# Fitting a nanobody to the hydrophobic loops of a Streptomyces protein

Loops that mix greasy side chains with exposed backbone pose an awkward chemical problem: a binder has to cover the hydrocarbon without stranding polar groups away from water. This site on UPF0434 protein GCM10010515_62090, from Streptomyces, is built largely from such loops, rich in leucine, isoleucine and proline and dotted with charges.

The target sequence: MNPDDPLLRILACPLDKGPLHLLAEEPGGGDALYNPRLRRRYPIVDGIPQLLPSSGEQVTEEEHEELLSRLSADGDPGAPRRGPRTPGATGA

The starting nanobody, a 115-residue VHH: QVQLQESGGGLVQAGGSLRLSCAVSGITSNDYVIYWYRQAPGKQRELVAIIYDDGDTGYADSAKGRFTISRDNTKNTVYLQMDNLKPEDTAVYYCNALDDDGQYWGQGTQVTVSS

Structure prediction before any mutation:
């Protein structure tokens, strides 16, 4: 996990324009971007962030807590620097 | 069917300016995002600027203060004004549009900045 990735400095949530956090290798699919303030998740498709308001998915409080835990656990070995899941973000 | 056409590229001396256009056809609402990417020879494609569906913008550090992205919803066209150009800005510039149905690429426009 790399919250200071240069791409992330360019990108903002389409709703509140605040920072987004990378979620590598989501269980249901590829990478995503997360707004923890509004609890919204935006997919990354073929390396392109899907930053329309309609593309965002609201997450439950339980998912939010899990996502916060994953984002704070950035000391894992391996290239992606994310939680204990499989290796990091696939190409884009 | 959605189509994007970039224009406005060319050869310019360092310190000069160019305005790129991305004409979007086939999207009937203003609910789309435009990304400007560029790719220099031998390098990976990189994001330069974004304009959201509501008109807010974002810029790469290499573009801040020199490039301005804007949109004219009456013409379905997005612009990238590039000022104070440097040789390292030499690249093919691509627009990418994102709407509810997917994302679309133009064919690119060459920008060459001579020293």

Numbering runs sequentially along each chain, with no antibody scheme. All structures and effects on binding here are a computational model's presumably sensible estimates, and none was measured. Each variant was made from the best design so far, called the template, and compared with it.

## The central face and its margins

With Tyr35→Asp in CDR1, computed binding went down. The tyrosine had rested against the target's Ile48 and hydrogen-bonded to the backbone of Pro49, whereas aspartate only grazed Ile48. A short, charged side chain is probably a poor cover for this hydrophobic surface.

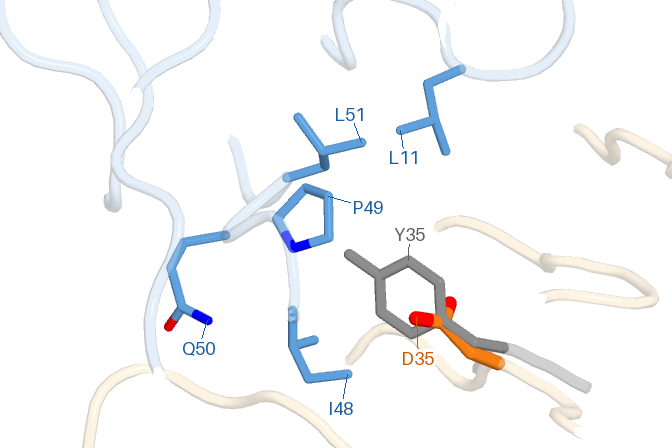
Tyr35→Asp near the target's Ile48 and Pro49, with the old side chain in gray, the new one in orange and target residues in blue. Dashes in these pictures mark polar contacts in a single prediction; the text counts only contacts that most of the models share.

Asp31→Ser, also in CDR1, was predicted to be damaging. Aspartate had only brushed the target's Leu52, and serine made no lasting contact. Elsewhere, the binder's Ile50 gained packing against target Leu11 while its Leu47 lost Ile10, a trade that does not clearly explain the decline.

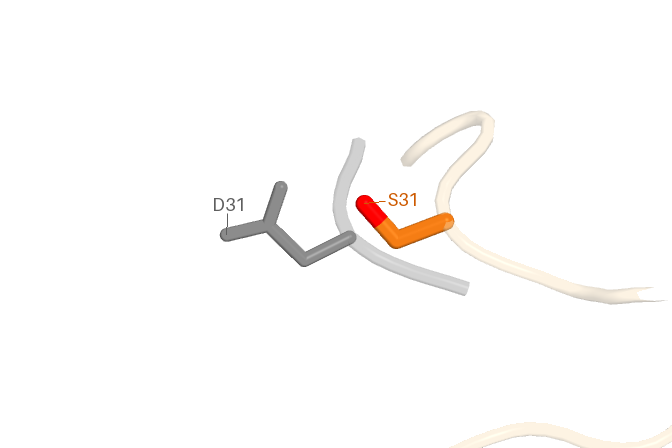
Asp31→Ser, with no target residue close enough to be drawn.

Gly58→Asp in CDR2 lowered predicted affinity. Glycine had skimmed the target's Ile10, and aspartate merely skimmed Ile10 and Ala12, while the binder's Leu98 lost its packing on target Leu51. The mutation may have brought a charge near nonpolar groups with nothing to compensate.

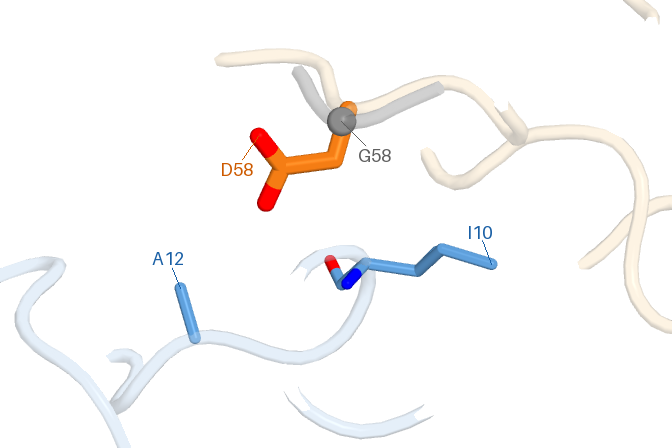
Gly58→Asp beside the target's Ile10 and Ala12.

The combination of Tyr35→Val, Ile50→Trp, Tyr59→Trp and Asp100→Met was expected to hurt badly. In the template, Tyr35 had engaged target Ile48 and Pro49, Asp100 had hydrogen-bonded to Ser54, and the other two had made glancing contacts around Ile10. The variant could not be placed reliably on the target, and no single mutation can be blamed.

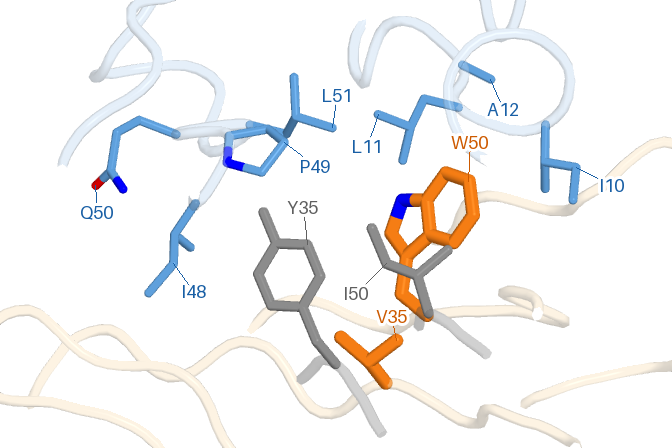
Ile50→Trp and Tyr35→Val, with target residues including Ile10, Leu11, Ile48 and Pro49.

When Tyr52→Leu, Asp56→Pro, Tyr59→Gln and Leu98→Pro were made together, the modelled interaction got far weaker. No trustworthy binding arrangement emerged. The mutations removed the tyrosine that lay across target Ala12, Pro14, Lys17 and Leu51, along with side chains touching Lys17 and the Gln50–Leu52 stretch. The prolines may also have distorted CDR2 and CDR3, but these effects cannot be separated.

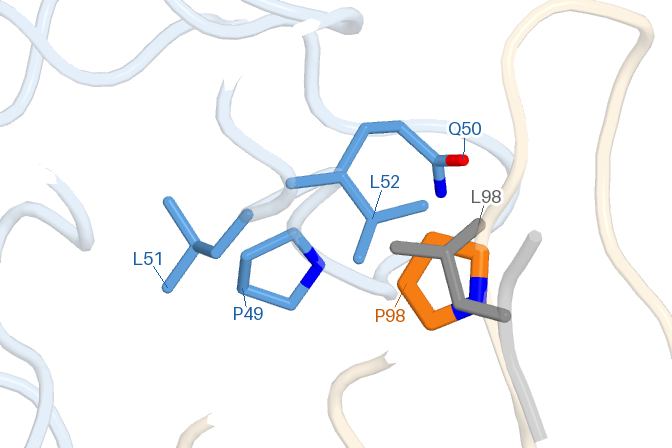
Leu98→Pro alongside target residues Pro49 to Leu52.

## Around Gln50 and Lys17

Leu98→Asn in CDR3 raised predicted affinity. Leucine had packed against the target's Gln50, Leu51 and Leu52. Asparagine kept the Gln50 packing and formed hydrogen bonds to Gln50 and the Leu51 backbone, while the binder's Ile50 settled against target Leu11. A small amide plausibly suits this spot because it can satisfy polar groups that leucine can only cover. This variant became the template.

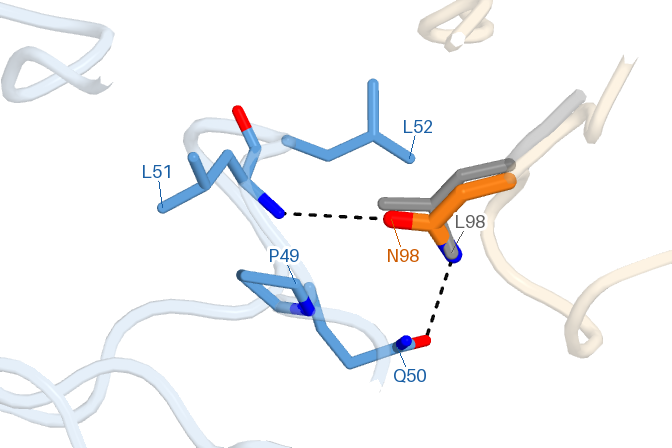
Leu98→Asn with the target's Gln50, Leu51 and Leu52.

Computed binding went up with Asp56→Tyr in CDR2. In the current template, aspartate had both touched the target's Lys17 and formed a salt bridge with it. Tyrosine kept only the packing, and the binder's Tyr52 gained packing on target Ala12. An aromatic ring can lie along lysine's hydrocarbon stem, and the binder's Asp54 was already there to pair with the charge. Tyr56 was carried forward with Asn98.

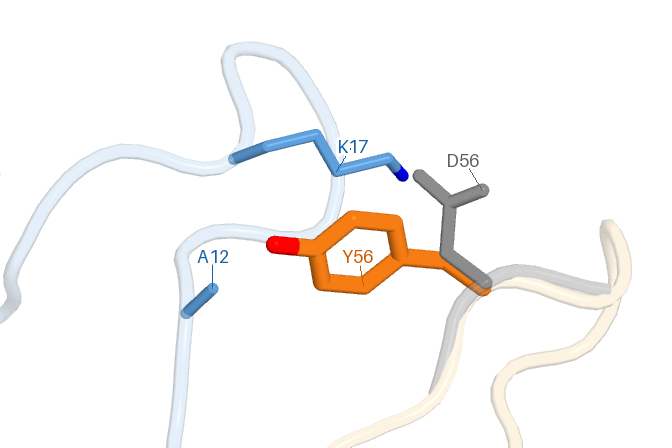
Asp56→Tyr near the target's Lys17 and Ala12.

Together, Asp31→Asn, Tyr52→Asp, Tyr59→Glu and Asn96→Ile were predicted to be severely damaging. Positions 31, 59 and 96 stayed in faint contact with the target. Position 52 exchanged a backbone hydrogen bond to Ala12, and packing on Ala12, Pro14 and Leu51, for a salt bridge with Lys17. New contacts from the binder's Asp54 to target Lys17, and from Tyr56 to Ile10, did not rescue the variant. Losing the ring at 52 is a plausible cause, though it was not tested alone.

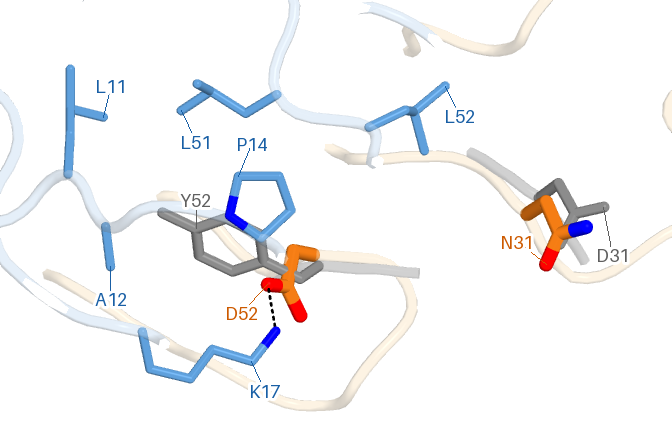
Tyr52→Asp and Asp31→Asn, with target residues including Ala12, Pro14, Lys17 and Leu52.

## CDR3 and the stretch from Val45 to Ser54

Asp100→Asn in CDR3 was predicted to be tolerated, with no real gain. Both side chains hydrogen-bonded to the target's Ser54, so the negative charge appeared unnecessary. The template stayed as it was.

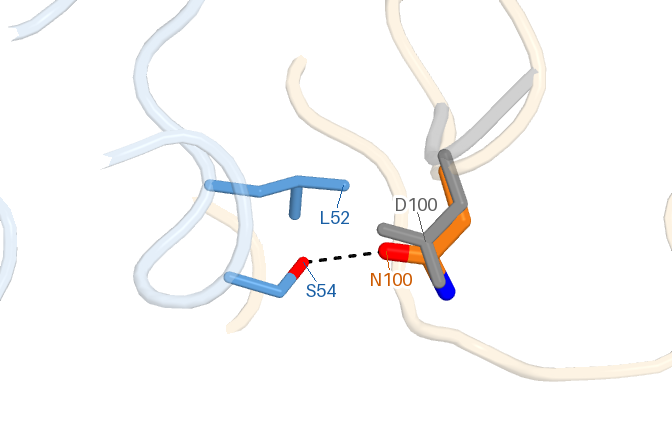
Asp100→Asn beside the target's Ser54 and Leu52.

Asp100→Glu left computed binding about level and was not kept. The longer side chain gave up the bond to target Ser54 and only brushed Leu52. That hydrogen bond may be worth little, as is common where water competes for the same groups.

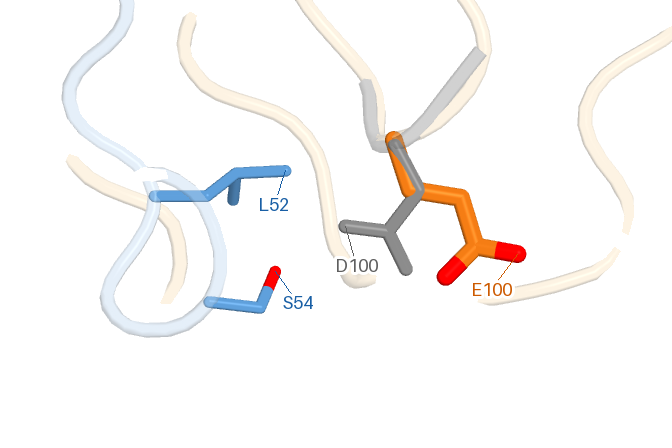
Asp100→Glu near the target's Leu52 and Ser54.

After Tyr35→Phe in CDR1, predicted affinity was essentially unchanged. Phenylalanine preserved the packing on target Ile48 and Pro49 but lacked the hydroxyl that had bonded to the Pro49 backbone. The binder's Asn98 took up that backbone bond and released its bond to Gln50. Set beside the aspartate result, this suggests that the ring matters more than the hydroxyl. The template retained tyrosine.

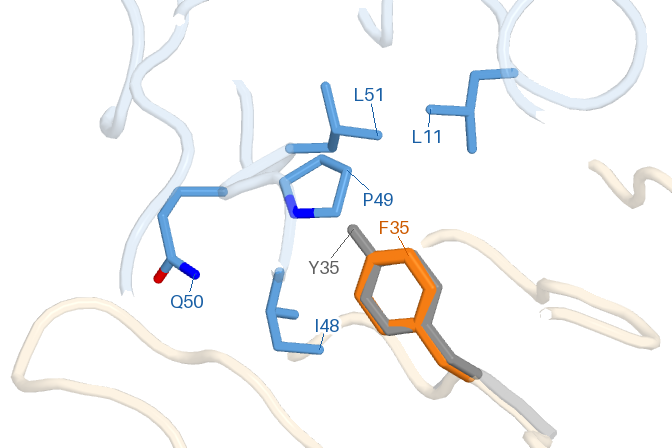
Tyr35→Phe against the target's Ile48 and Pro49.

Asp101→Tyr in CDR3 was expected neither to help nor to hurt. Neither residue held a contact with the target, so the added ring presumably had nothing to work on, and it was left behind.

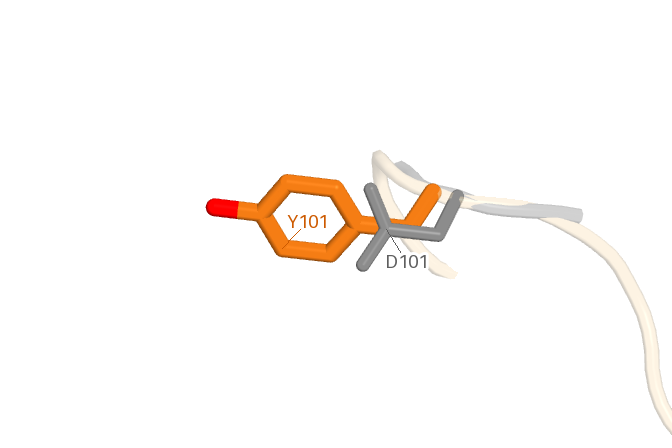
Asp101→Tyr, with no target residue near enough to appear.

Gln103→Lys, further along CDR3, sent computed binding sharply down. Glutamine had hydrogen-bonded to the backbone of target Val45 and leaned on Ile48. Lysine lost that bond but packed on Val45, Ile48 and Gln50 and formed a salt bridge with Asp46. These contacts do not readily explain the drop, though partly burying a charge may have cost more than the ion pair returned.

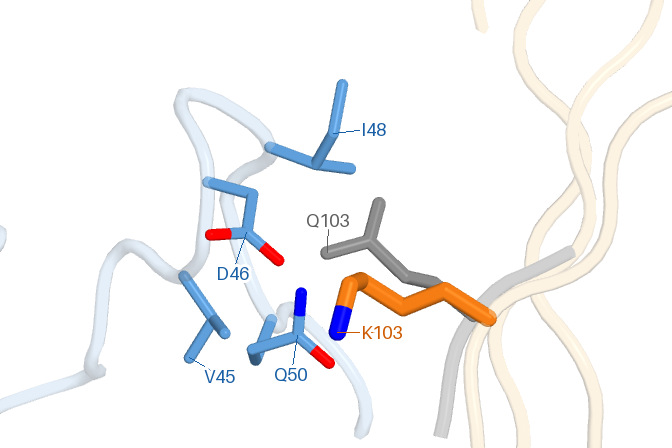
Gln103→Lys among the target's Val45, Asp46, Ile48 and Gln50.

## The tip of CDR2

The modelled interaction got weaker with Asp54→Tyr. The salt bridge to target Lys17 gave way to packing on Pro53, and the binder's Tyr52 lost its packing on target Ala12. With position 56 no longer acidic, Asp54 had probably been the lysine's main charge partner.

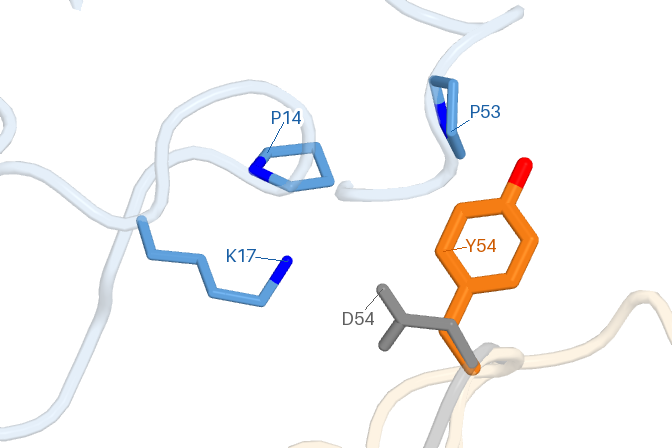
Asp54→Tyr with the target's Pro14, Lys17 and Pro53.

Tyr56→Val was expected to hurt a great deal. Valine still packed on target Lys17, as tyrosine had, but the binder's Ile50 lost its contact with target Leu11. Merely touching the lysine seemed insufficient.

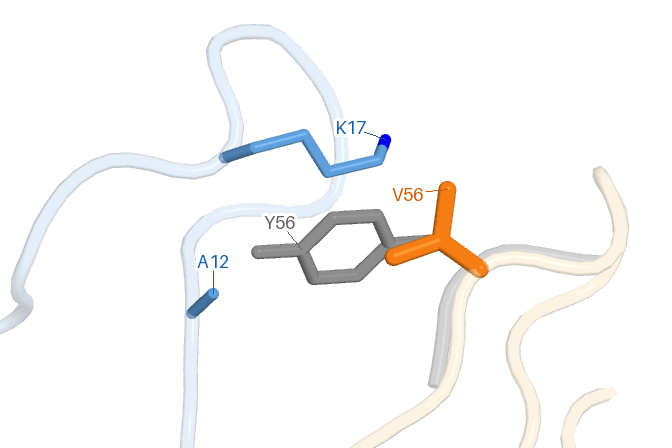
Tyr56→Val next to the target's Lys17 and Ala12.

With Tyr56→Gly, predicted affinity was lower. Glycine hardly reached target Lys17, and the binder's Ile50 again came off target Leu11. Both replacements suggest that the broad ring helps seat CDR2. The contacts do not explain why valine fared worse than having no side chain at all. Tyr56 stayed in the template.

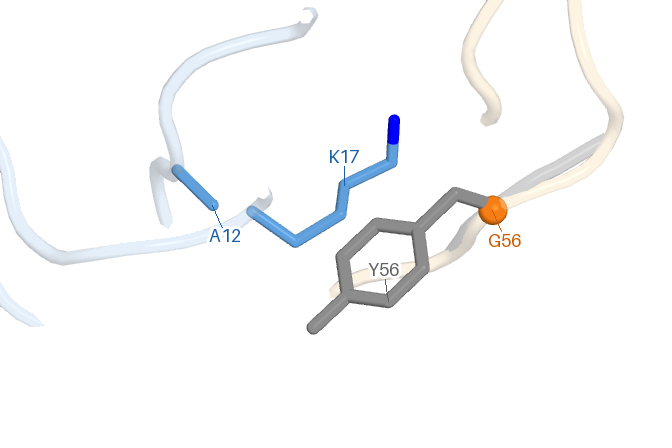
Tyr56→Gly near the target's Ala12 and Lys17.

## CDR1 and the Leu52–Ser54 edge

Asp31→Tyr, Ile34→Gly, Tyr35→Phe and Asp100→Asn were jointly predicted to be advantageous. Where Asp31 had only brushed target Leu52, tyrosine lay across Leu52, Pro53 and Ser54, hydrogen-bonding to both the side chain and backbone of Ser54. Position 34 had no stable target contact before or after. Phe35 kept the packing on Ile48 and Pro49 without the backbone bond, Asn100 kept the bond to Ser54, and Asn98 lost its bond to the Leu51 backbone.

Phe35 and Asn100 had each been neutral alone, which makes Tyr31 an attractive explanation. It was never separated from Gly34 or the other mutations, however, so the credit belongs to the set. All four were carried forward.

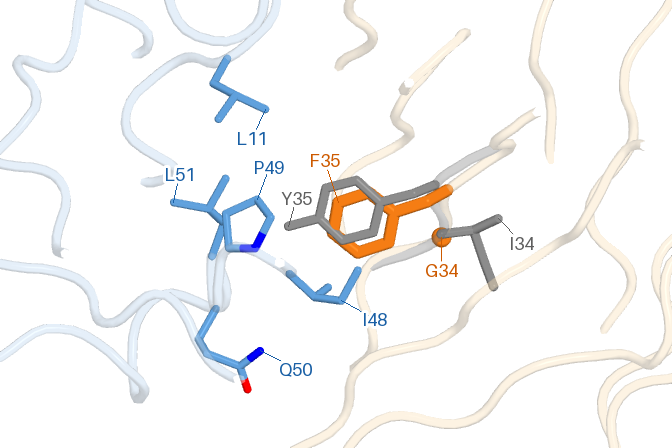
Tyr35→Phe and Ile34→Gly, with target residues including Ile48, Pro49 and Leu51.

## What the target wants from a binder

The best design overall carried Tyr31, Gly34, Phe35, Tyr56, Asn98 and Asn100. Its interface was modelled with confidence, and its predicted affinity was far higher than that of the starting nanobody.

The final sequence: QVQLQESGGGLVQAGGSLRLSCAVSGITSNYYVGFWYRQAPGKQRELVAIIYDDGYTGYADSAKGRFTISRDNTKNTVYLQMDNLKPEDTAVYYCNANDNDGQYWGQGTQVTVSS

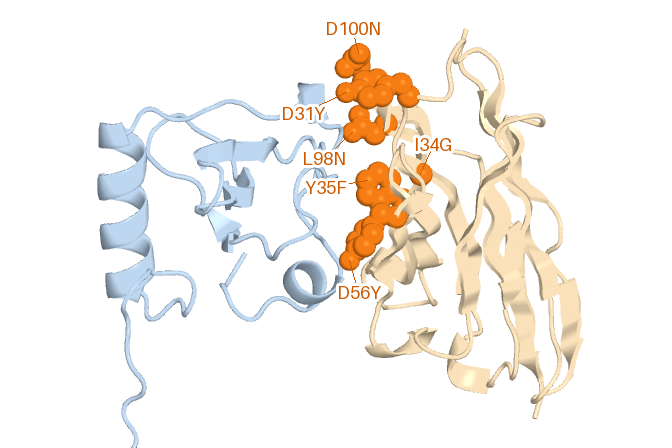
The whole final complex, with the target in pale blue, the binder in pale orange and side chains that differ from the start as orange spheres.

The predictions favor aromatic cover for the target's nonpolar surfaces: tyrosine or phenylalanine at binder position 35 over Ile48 and Pro49, and tyrosine at 56 along Lys17. Tyr52 over Ala12, Pro14 and Leu51, and Tyr31 over Leu52 to Ser54, fit the same pattern, though both were probed only in combinations. The framework contributed too, with Tyr37 and Trp105 on target Ile48, Leu47 on Leu7 and Ile10, and Asp61 paired with Arg9, but those positions were never varied.

Among polar side chains, the predictions favor neutral amides at binder positions 98 and 103, facing target Gln50 and the Val45 backbone, and an acid at 54 for Lys17. Positions 100 and 101 appeared forgiving. They disfavor aspartate at 35 or 58, serine at 31, tyrosine at 54, valine or glycine at 56, and lysine at 103, where even a new salt bridge came with much weaker computed binding.